Mutating a nanobody against an AsnC family protein

The target is an AsnC family protein from Palleronia, and the sequence used here may represent just one domain of it.

Target sequence: MMNCVFIHLRCRPGSTYRVADALALKELHSELYSTSGDWDLLMKVYIPEGQDVGRFINDNFLDIEDIERSLTTLTFKAF

Starting nanobody: QVQLQESGGGLVQAGGSLRLSCAASGNDFEYYIMGWYRQAPGKERELVASIGGFGPTKYADSVKGRFTISRDNAKNTVYLQMNSLKPEDTAVYYCAARPSIPPGFGFLPLQPYGYWGQGTQVTVSS

A model of the two together, with the target as the first chain:
């Protein structure tokens, strides 16, 4: 069973496509969108049940230096 | 539609170097992630290196520091520079492509590699 989380990313100006490539190379997300507003990208990730979500994100995504900020939204139920 | 053709394989002594090339046909090459995979006899195909159109790279632990992936988007070509070769690097090397960023607006679900070359043999003698 997988838990679904959504991660907003704010990228260094001019780096959004480079960040999108770096994420795609990790092959860990299911969907990735460019967005308007205060965030540049929205990423959908399925995380194996029983894994620490914060540790999973830190271990797999925070090494991308062009990511300036992130916001993770946990989900509880899909309708 | 993307067609891929590898070249540059061959026989080399341990400690030597080879440079593999992969020519890609088709449009929008910069929006594809390009990868090199290898398969030794009796083993599963494994990722060696991958590169996005906008710069990021990824390497297998077994080749870090020895191999360098690069691409020339103007020539629709991806390269694998292989230095300090070991007998364990002996394999058929495959070029592969998958889309990363769609042309235009929208989303792209993470895609598997859908385009593969025929492979080029690399043999490293001791």
């Amino acid at each position: 069973m997988m838990n679904c989380v959504f991660i907003h990313l704010r990228c260094r100006p001019g780096s959004t496509y480079r960040v999108a490539d770096a994420l795609a190379l990790k092959e860990l997300h299911s969907e990735l969108y460019s967005t308007s507003g205060d965030w540049d990208l929205l990423m959908k990730v399925y995380i194996p049940e029983g894994q620490d979500v914060g540790r999973f994100i830190n271990d797999n995504f925070l090494d991308i230096e062009d990511i300036e900020r992130s916001l993770t939204t946990l989900t509880f139920k899909a309708f | 539609q993307v067609q891929l053709q590898e070249s540059g394989g061959g026989l080399v002594q341990a400690g030597g170097s080879l440079r593999l090339s992969c020519a890609a046909s088709g449009n929008d090459f910069e929006y594809y992630i390009m990868g090199w995979y290898r398969q030794a006899p009796g083993k599963e195909r494994e990722l060696v290196a991958s590169i996005g159109g906008f710069g990021p790279t990824k390497y297998a632990d077994s080749v870090k520091g020895r191999f360098t992936i690069s691409r020339d988007n103007a020539k629709n070509t991806v390269y694998l520079q292989m230095n300090s070769l070991k007998p364990e690097d002996t394999a058929v090397y495959y070029c592969a492509a998958r889309p990363s960023i769609p042309p235009g607006f929208g989303f792209l679900p993470l895609q598997p590699y859908g385009y593969w070359g025929q492979g080029t043999q690399v043999t490293v003698s001791s």

The site on the target comprises a helical stretch from Y17 to K26, a loop carrying E27 and H29, and the strand from E31 to S34. All structures and binding effects described here are inferred by computation rather than observed.

In the starting model, the nanobody's CDR2 lies along the helix, with F54 and P56 covering target Y17, R18, D21 and A22, and K58 reaching target L25. I33 of CDR1 rests against target A24 and L25. In CDR3, R98 forms a salt bridge with target E27, I101 leans on the helix, L110 meets the loop, and F107 lies against the strand. Each variant is compared with the parent sequence, meaning the best design up to that point.

1. Introduced into the parent sequence, S50→N and G52→Y produce a large predicted loss in binding. Both original CDR2 residues graze target L25, and G52 also brushes target D21. The variant has no reliable bound model, so its contacts are unknown, but a tyrosine may need more room than the glycine leaves beside the helix. Neither mutation is kept.

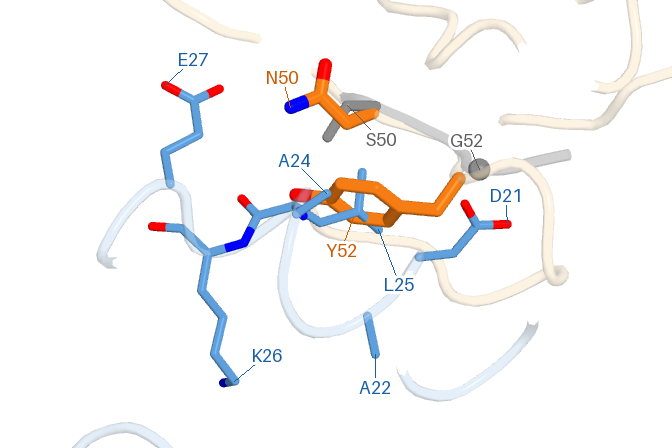
G52→Y and S50→N overlaid on the parent's pose near target D21, A24 and L25, with old side chains gray, new ones orange and target residues blue. Dashes in these pictures mark polar contacts in a single prediction; the text counts only contacts that most of the models share.

2. Should G52→S, I101→M and P109→Q be made, recognition of the target is predicted to deteriorate sharply. In the parent, I101 sits against target Y17 and A20, while P109 only skims target S30. The variant cannot be placed with confidence. Giving up a branched side chain and a rigid proline could loosen CDR3, though the lost glycine could matter as much.

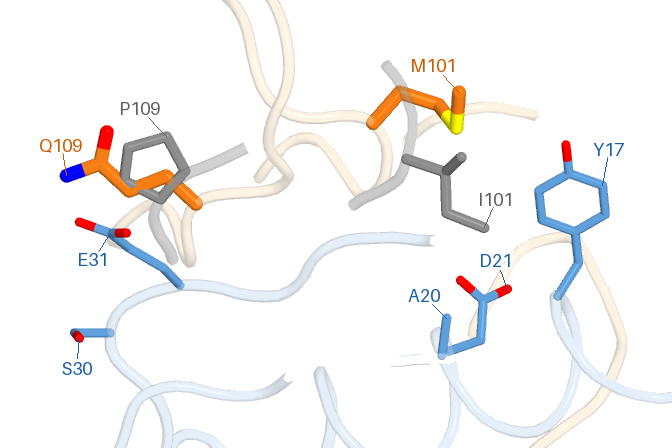
I101→M and P109→Q with target Y17, A20, D21, S30 and E31.

3. I33→V, S50→I and F54→S in the binder are expected to lower affinity greatly. No dependable complex emerges. Serine removes the ring that covers target Y17, R18 and D21, and valine shortens the side chain reaching target A24 and L25. Less nonpolar contact with the helix is a plausible cause, although S50→I cannot be excluded.

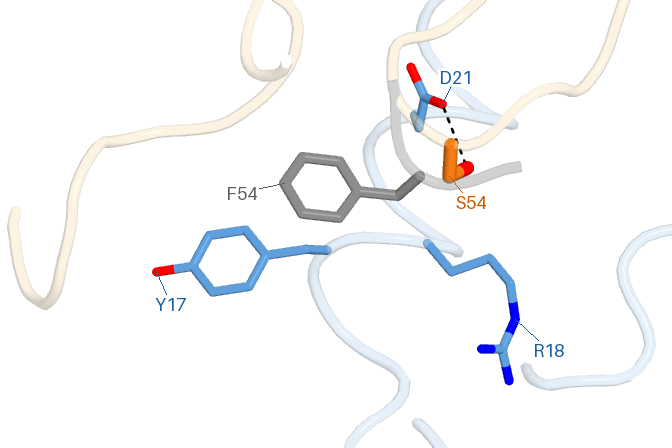
F54→S beside target Y17, R18 and D21.

4. As far as predicted binding goes, F54→Y with G55→R is strongly detrimental. Tyrosine keeps the aromatic ring and adds a hydroxyl, while arginine replaces a glycine at the fringe of target D21. Arginine could in principle pair with that aspartate, but there is no trustworthy model to support this. The CDR2 turn may depend on glycine's backbone freedom.

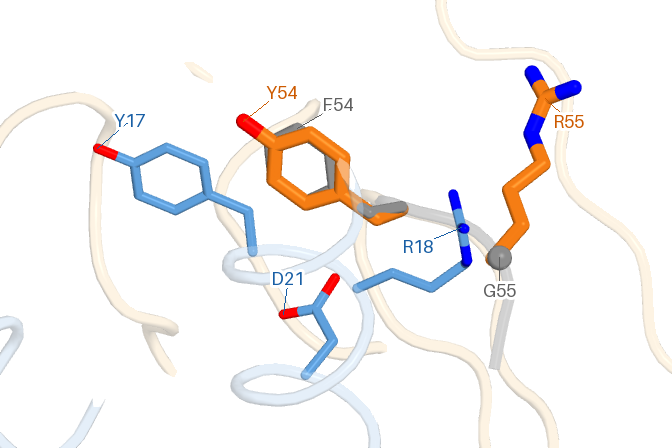
F54→Y and G55→R beside target Y17, R18 and D21.

5. Compared with the parent sequence, R98→A with S100→Y is computed to bind much worse. Alanine can supply neither the salt bridge from R98 to target E27 nor its hydrogen bond to the backbone of target A24. Tyrosine puts a large ring where a small serine bonds to target D21. Either change might explain why the variant finds no convincing orientation.

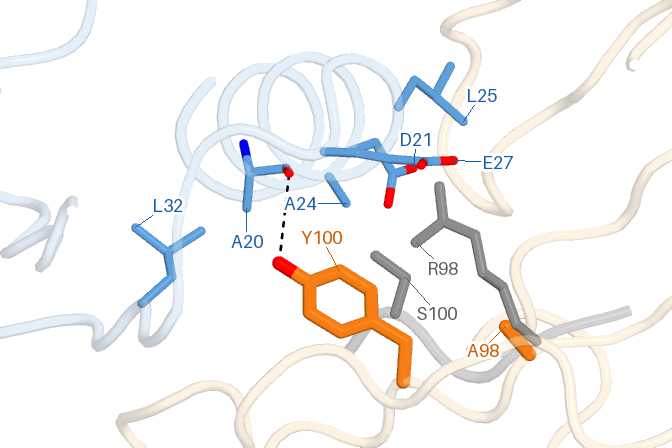
R98→A and S100→Y with target D21, A24, E27 and neighboring residues.

6. Introducing F54→G and G55→I produces a large loss in modelled binding, and the position of the nanobody becomes uncertain. The pair strips the aromatic cover from target Y17 and R18 and puts a β-branched residue in place of the adjacent glycine. A hydrophobic side chain one position along apparently does not substitute for the ring.

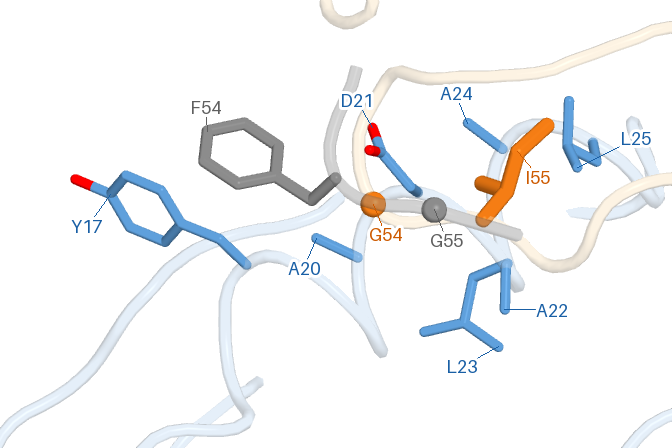
F54→G and G55→I overlaid on the parent's pose, with target Y17 and A20 through L25.

7. If I33→N and I101→P are made, recognition is expected to deteriorate severely. Both isoleucines provide nonpolar contact with the helix, I33 at target A24 and L25, and I101 at target Y17 and A20. Asparagine is polar, and proline constrains the backbone, so both patches may suffer. No reliable complex is available to check this.

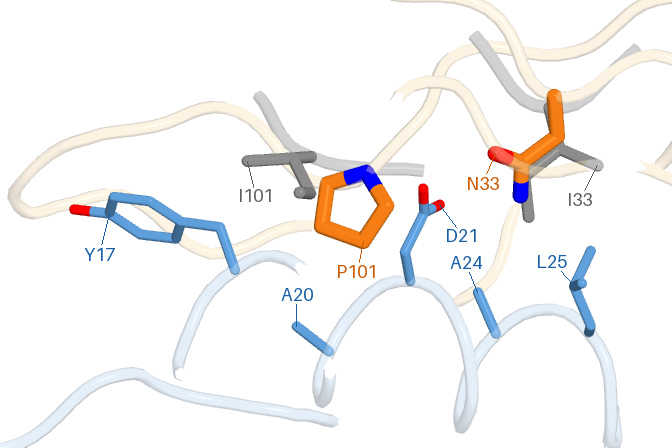
I33→N and I101→P with target Y17, A20, D21, A24 and L25.

8. G52→A and F107→P are expected to reduce affinity substantially. Proline removes the ring lying against target E31 and Y33 and may distort CDR3 beside the strand. Alanine adds only a methyl group, but again at the glycine close to the helix. The binding geometry is unresolved, and the starting design remains the parent.

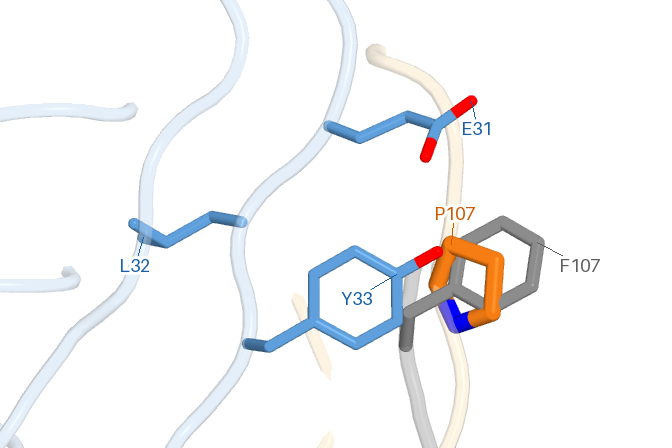
F107→P beside target E31, L32 and Y33.

9. For predicted binding, the combination of S50→Q, S100→G and L108→F is strongly beneficial. Where L108 only brushes target L32, F108 nestles among target Y17, A20, L32 and S34 and makes a main-chain hydrogen bond with L32. The binder's G106 gains a similar bond with target S34, the G104 backbone bonds to target Y17, and I101 now touches target D21. The longer Q50 settles against target L25. In exchange, position 100 gives up its hydrogen bond to target D21, I33 leaves target A24, and L110 loses its backbone bond to target S30. The ring seems to fill a space between helix and strand, perhaps helped by a more flexible G100, but no mutation is tested alone. All three enter the parent sequence.

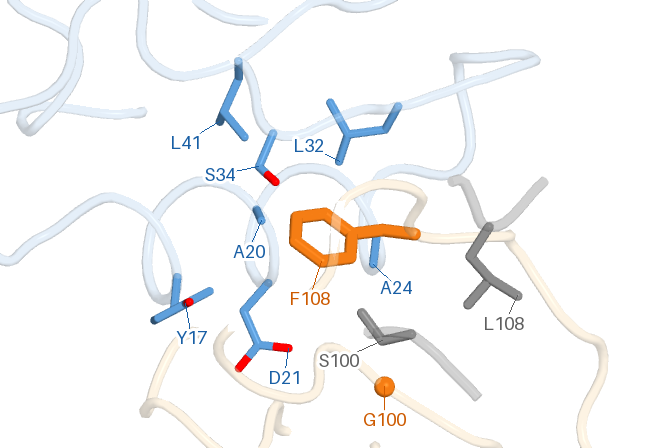
L108→F and S100→G with target Y17, A20, D21, L32 and S34.

10. Against this new parent, I33→D, F54→W and L110→F are predicted to bind much worse. D33 still touches target L25 but brings a negative charge close to target D21. W54 keeps the contacts of phenylalanine, and F110 restores the backbone bond to target S30 while leaving target A24. New hydrogen bonds join Q50 to target E27 and the F108 backbone to target H29, yet F108 loses its packing against target Y17, A20 and S34. Repulsion and the loss of that packing probably outweigh the added bonds.

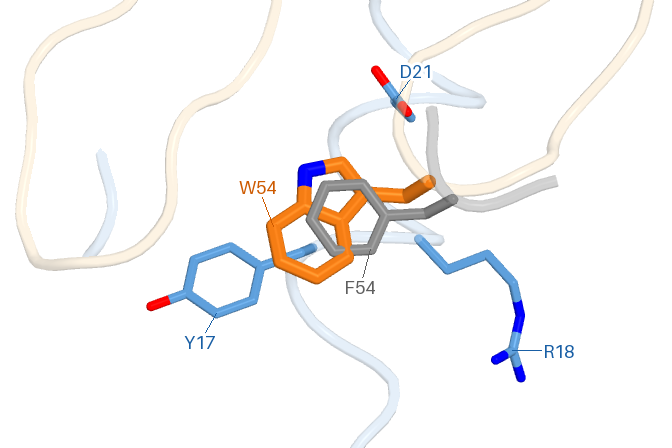
F54→W beside target Y17, R18 and D21.

11. Introduced into the parent sequence, F54→W and G104→L produce a predicted gain in binding. W54 covers the same target residues as before, Y17, R18 and D21, and retains the backbone bond to D21. L104 keeps its backbone hydrogen bond to target Y17 and adds one to target S34. The broader indole may cover the helix better, or leucine may steady CDR3; their contributions cannot be separated. The result also suggests that tryptophan was not the main problem in variant 10. Both mutations are carried forward.

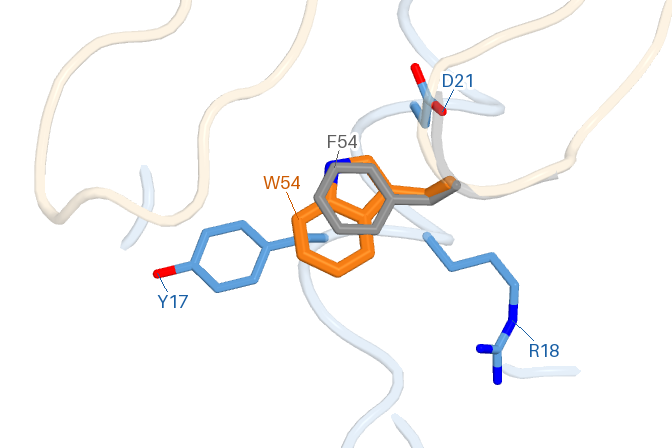
F54→W with target Y17, R18 and D21.

12. Should G53→M, P103→L and G106→Q be made, modelled recognition deteriorates markedly. M53 preserves the backbone bond to target D21, but L103 only grazes target Y17, where proline sits closely. Q106 retains the main-chain pairing with target S34 but loses glycine's additional bond to it. Although F105 picks up contact with target Y17 and a backbone bond to target S34, F108 withdraws from both. CDR3 appears to rearrange into a poorer fit.

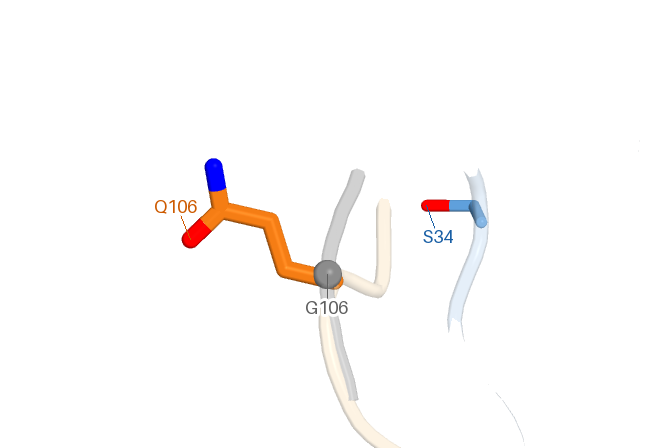
G106→Q beside target S34.

13. F105→Y, G106→K and F107→Y in the binder are expected to lower affinity considerably. In the parent, F105 lies across target S34, T35 and S36, whereas Y105 makes only glancing contact with target Y17 and S34. K106 loses the backbone hydrogen bonds to target S34. Since Y107 still rests against target E31 and Y33, the damage more likely comes from positions 105 and 106 lifting away from the strand.

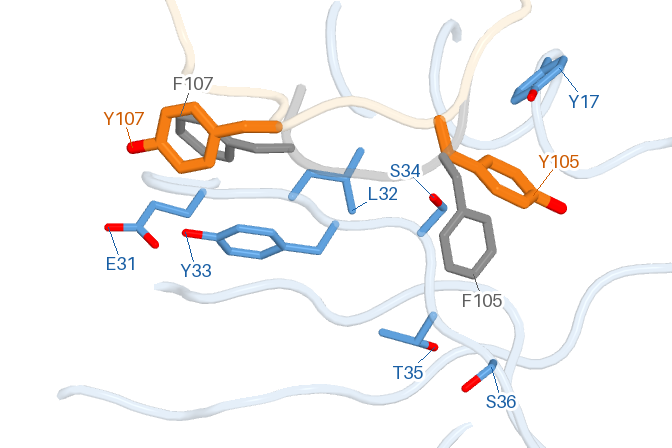
F105→Y and F107→Y with target Y17 and E31 through S36.

14. As far as computed binding goes, W54→D, P56→K and F108→Y are highly detrimental, leaving no credible bound arrangement. Aspartate replaces an aromatic surface with a negative charge near target D21, while lysine replaces proline with a positive charge near target R18. Tyrosine adds a hydroxyl to the largely nonpolar space by target A20 and L32. Any of these could be costly.

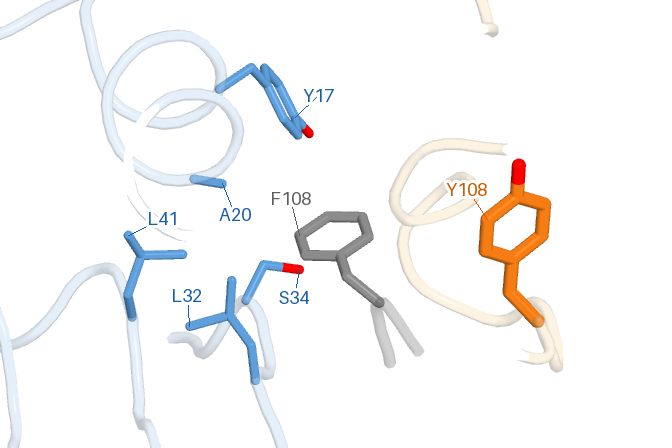
F108→Y overlaid on the parent's pose, with target Y17, A20, L32, S34 and L41.

15. Relative to the parent sequence, I101→L, F107→I and F108→S give far worse predicted binding. I101 and F108 normally converge on target Y17 and A20, with F107 against the strand. The variant removes both rings and changes the branching at 101. It cannot be positioned reliably, plausibly because so much of this hydrophobic contact is gone.

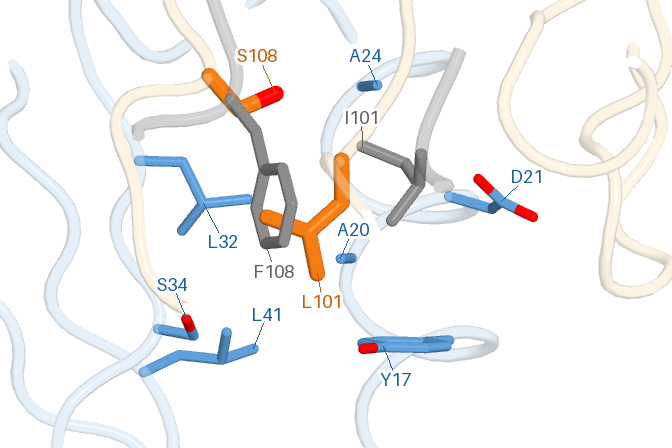
F108→S and I101→L with target Y17, A20, D21, L32 and S34.

16. Introducing I101→A, G106→Y and F108→W produces a large computed loss in binding. A101 reaches target Y17 but no longer target A20 or D21. W108 keeps the backbone bond to target L32, yet trades contact with target A20 for target Y33. Y106 holds only the main-chain pairing with target S34, and P103 parts from target Y17. The loop thus stays on the strand while losing contact with the helix, suggesting that it needs both.

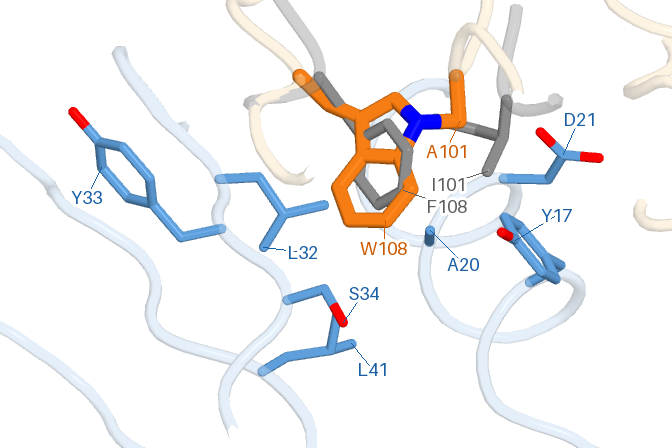
F108→W and I101→A with target Y17, A20, D21 and L32 through S34.

17. If G52→S and F105→I are made, recognition is predicted to deteriorate steeply, and no well-defined complex results. Isoleucine may not reproduce the flat contact of F105 with target S34, T35 and S36. Serine may crowd the approach to target D21 and L25, consistent with the other replacements of G52, although none is tested alone. The parent is retained.

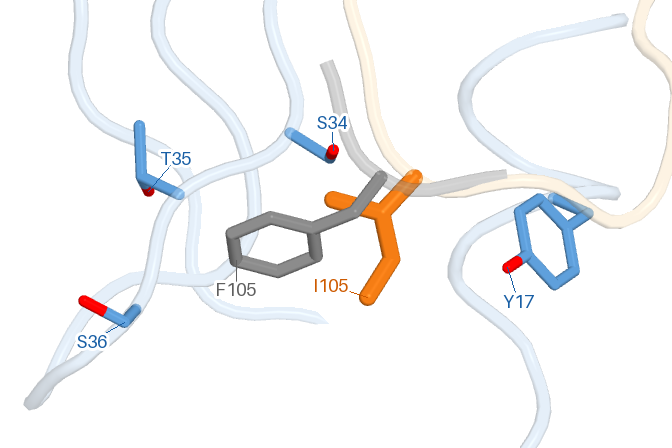
F105→I with target Y17, S34, T35 and S36.

The best design is variant 11, which carries S50→Q, F54→W, S100→G, G104→L and L108→F. It is predicted to bind far better than the starting nanobody, and its interface is modelled with confidence.

Final sequence: QVQLQESGGGLVQAGGSLRLSCAASGNDFEYYIMGWYRQAPGKERELVAQIGGWGPTKYADSVKGRFTISRDNAKNTVYLQMNSLKPEDTAVYYCAARPGIPPLFGFFPLQPYGYWGQGTQVTVSS

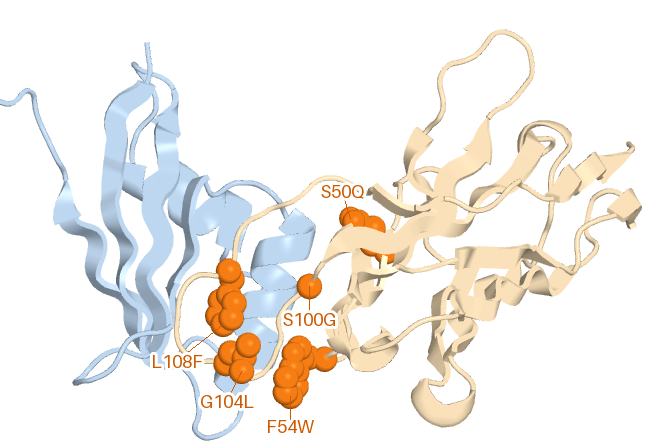
The final complex, with the target pale blue, the binder pale orange and side chains that differ from the start as orange spheres.

The predictions favor a binder that holds the target's helix and strand together. Phenylalanine at binder position 108 spans the two, supported by I101 and P103 at target Y17. Along the strand and the loop beyond it, the favored arrangement has phenylalanines at 105 and 107 flanking G106, with backbone hydrogen bonds from L104, G106 and F108 to target S34 or L32.

On the helix, the models favor a large aromatic residue at binder position 54, proline at 56, and I33, Q50 and K58 around target L25. Target D21 is met by the CDR2 backbone, and its bond to binder S100 appears dispensable. At the target's loop, binder R98 supplies a positive partner for E27, with L110 packed alongside.

The predictions argue against acidic residues near target D21, smaller or more polar replacements at the hydrophobic contacts, and side chains at binder glycines 52, 55 and 106. Because every variant combines mutations, these preferences for individual positions remain inferences.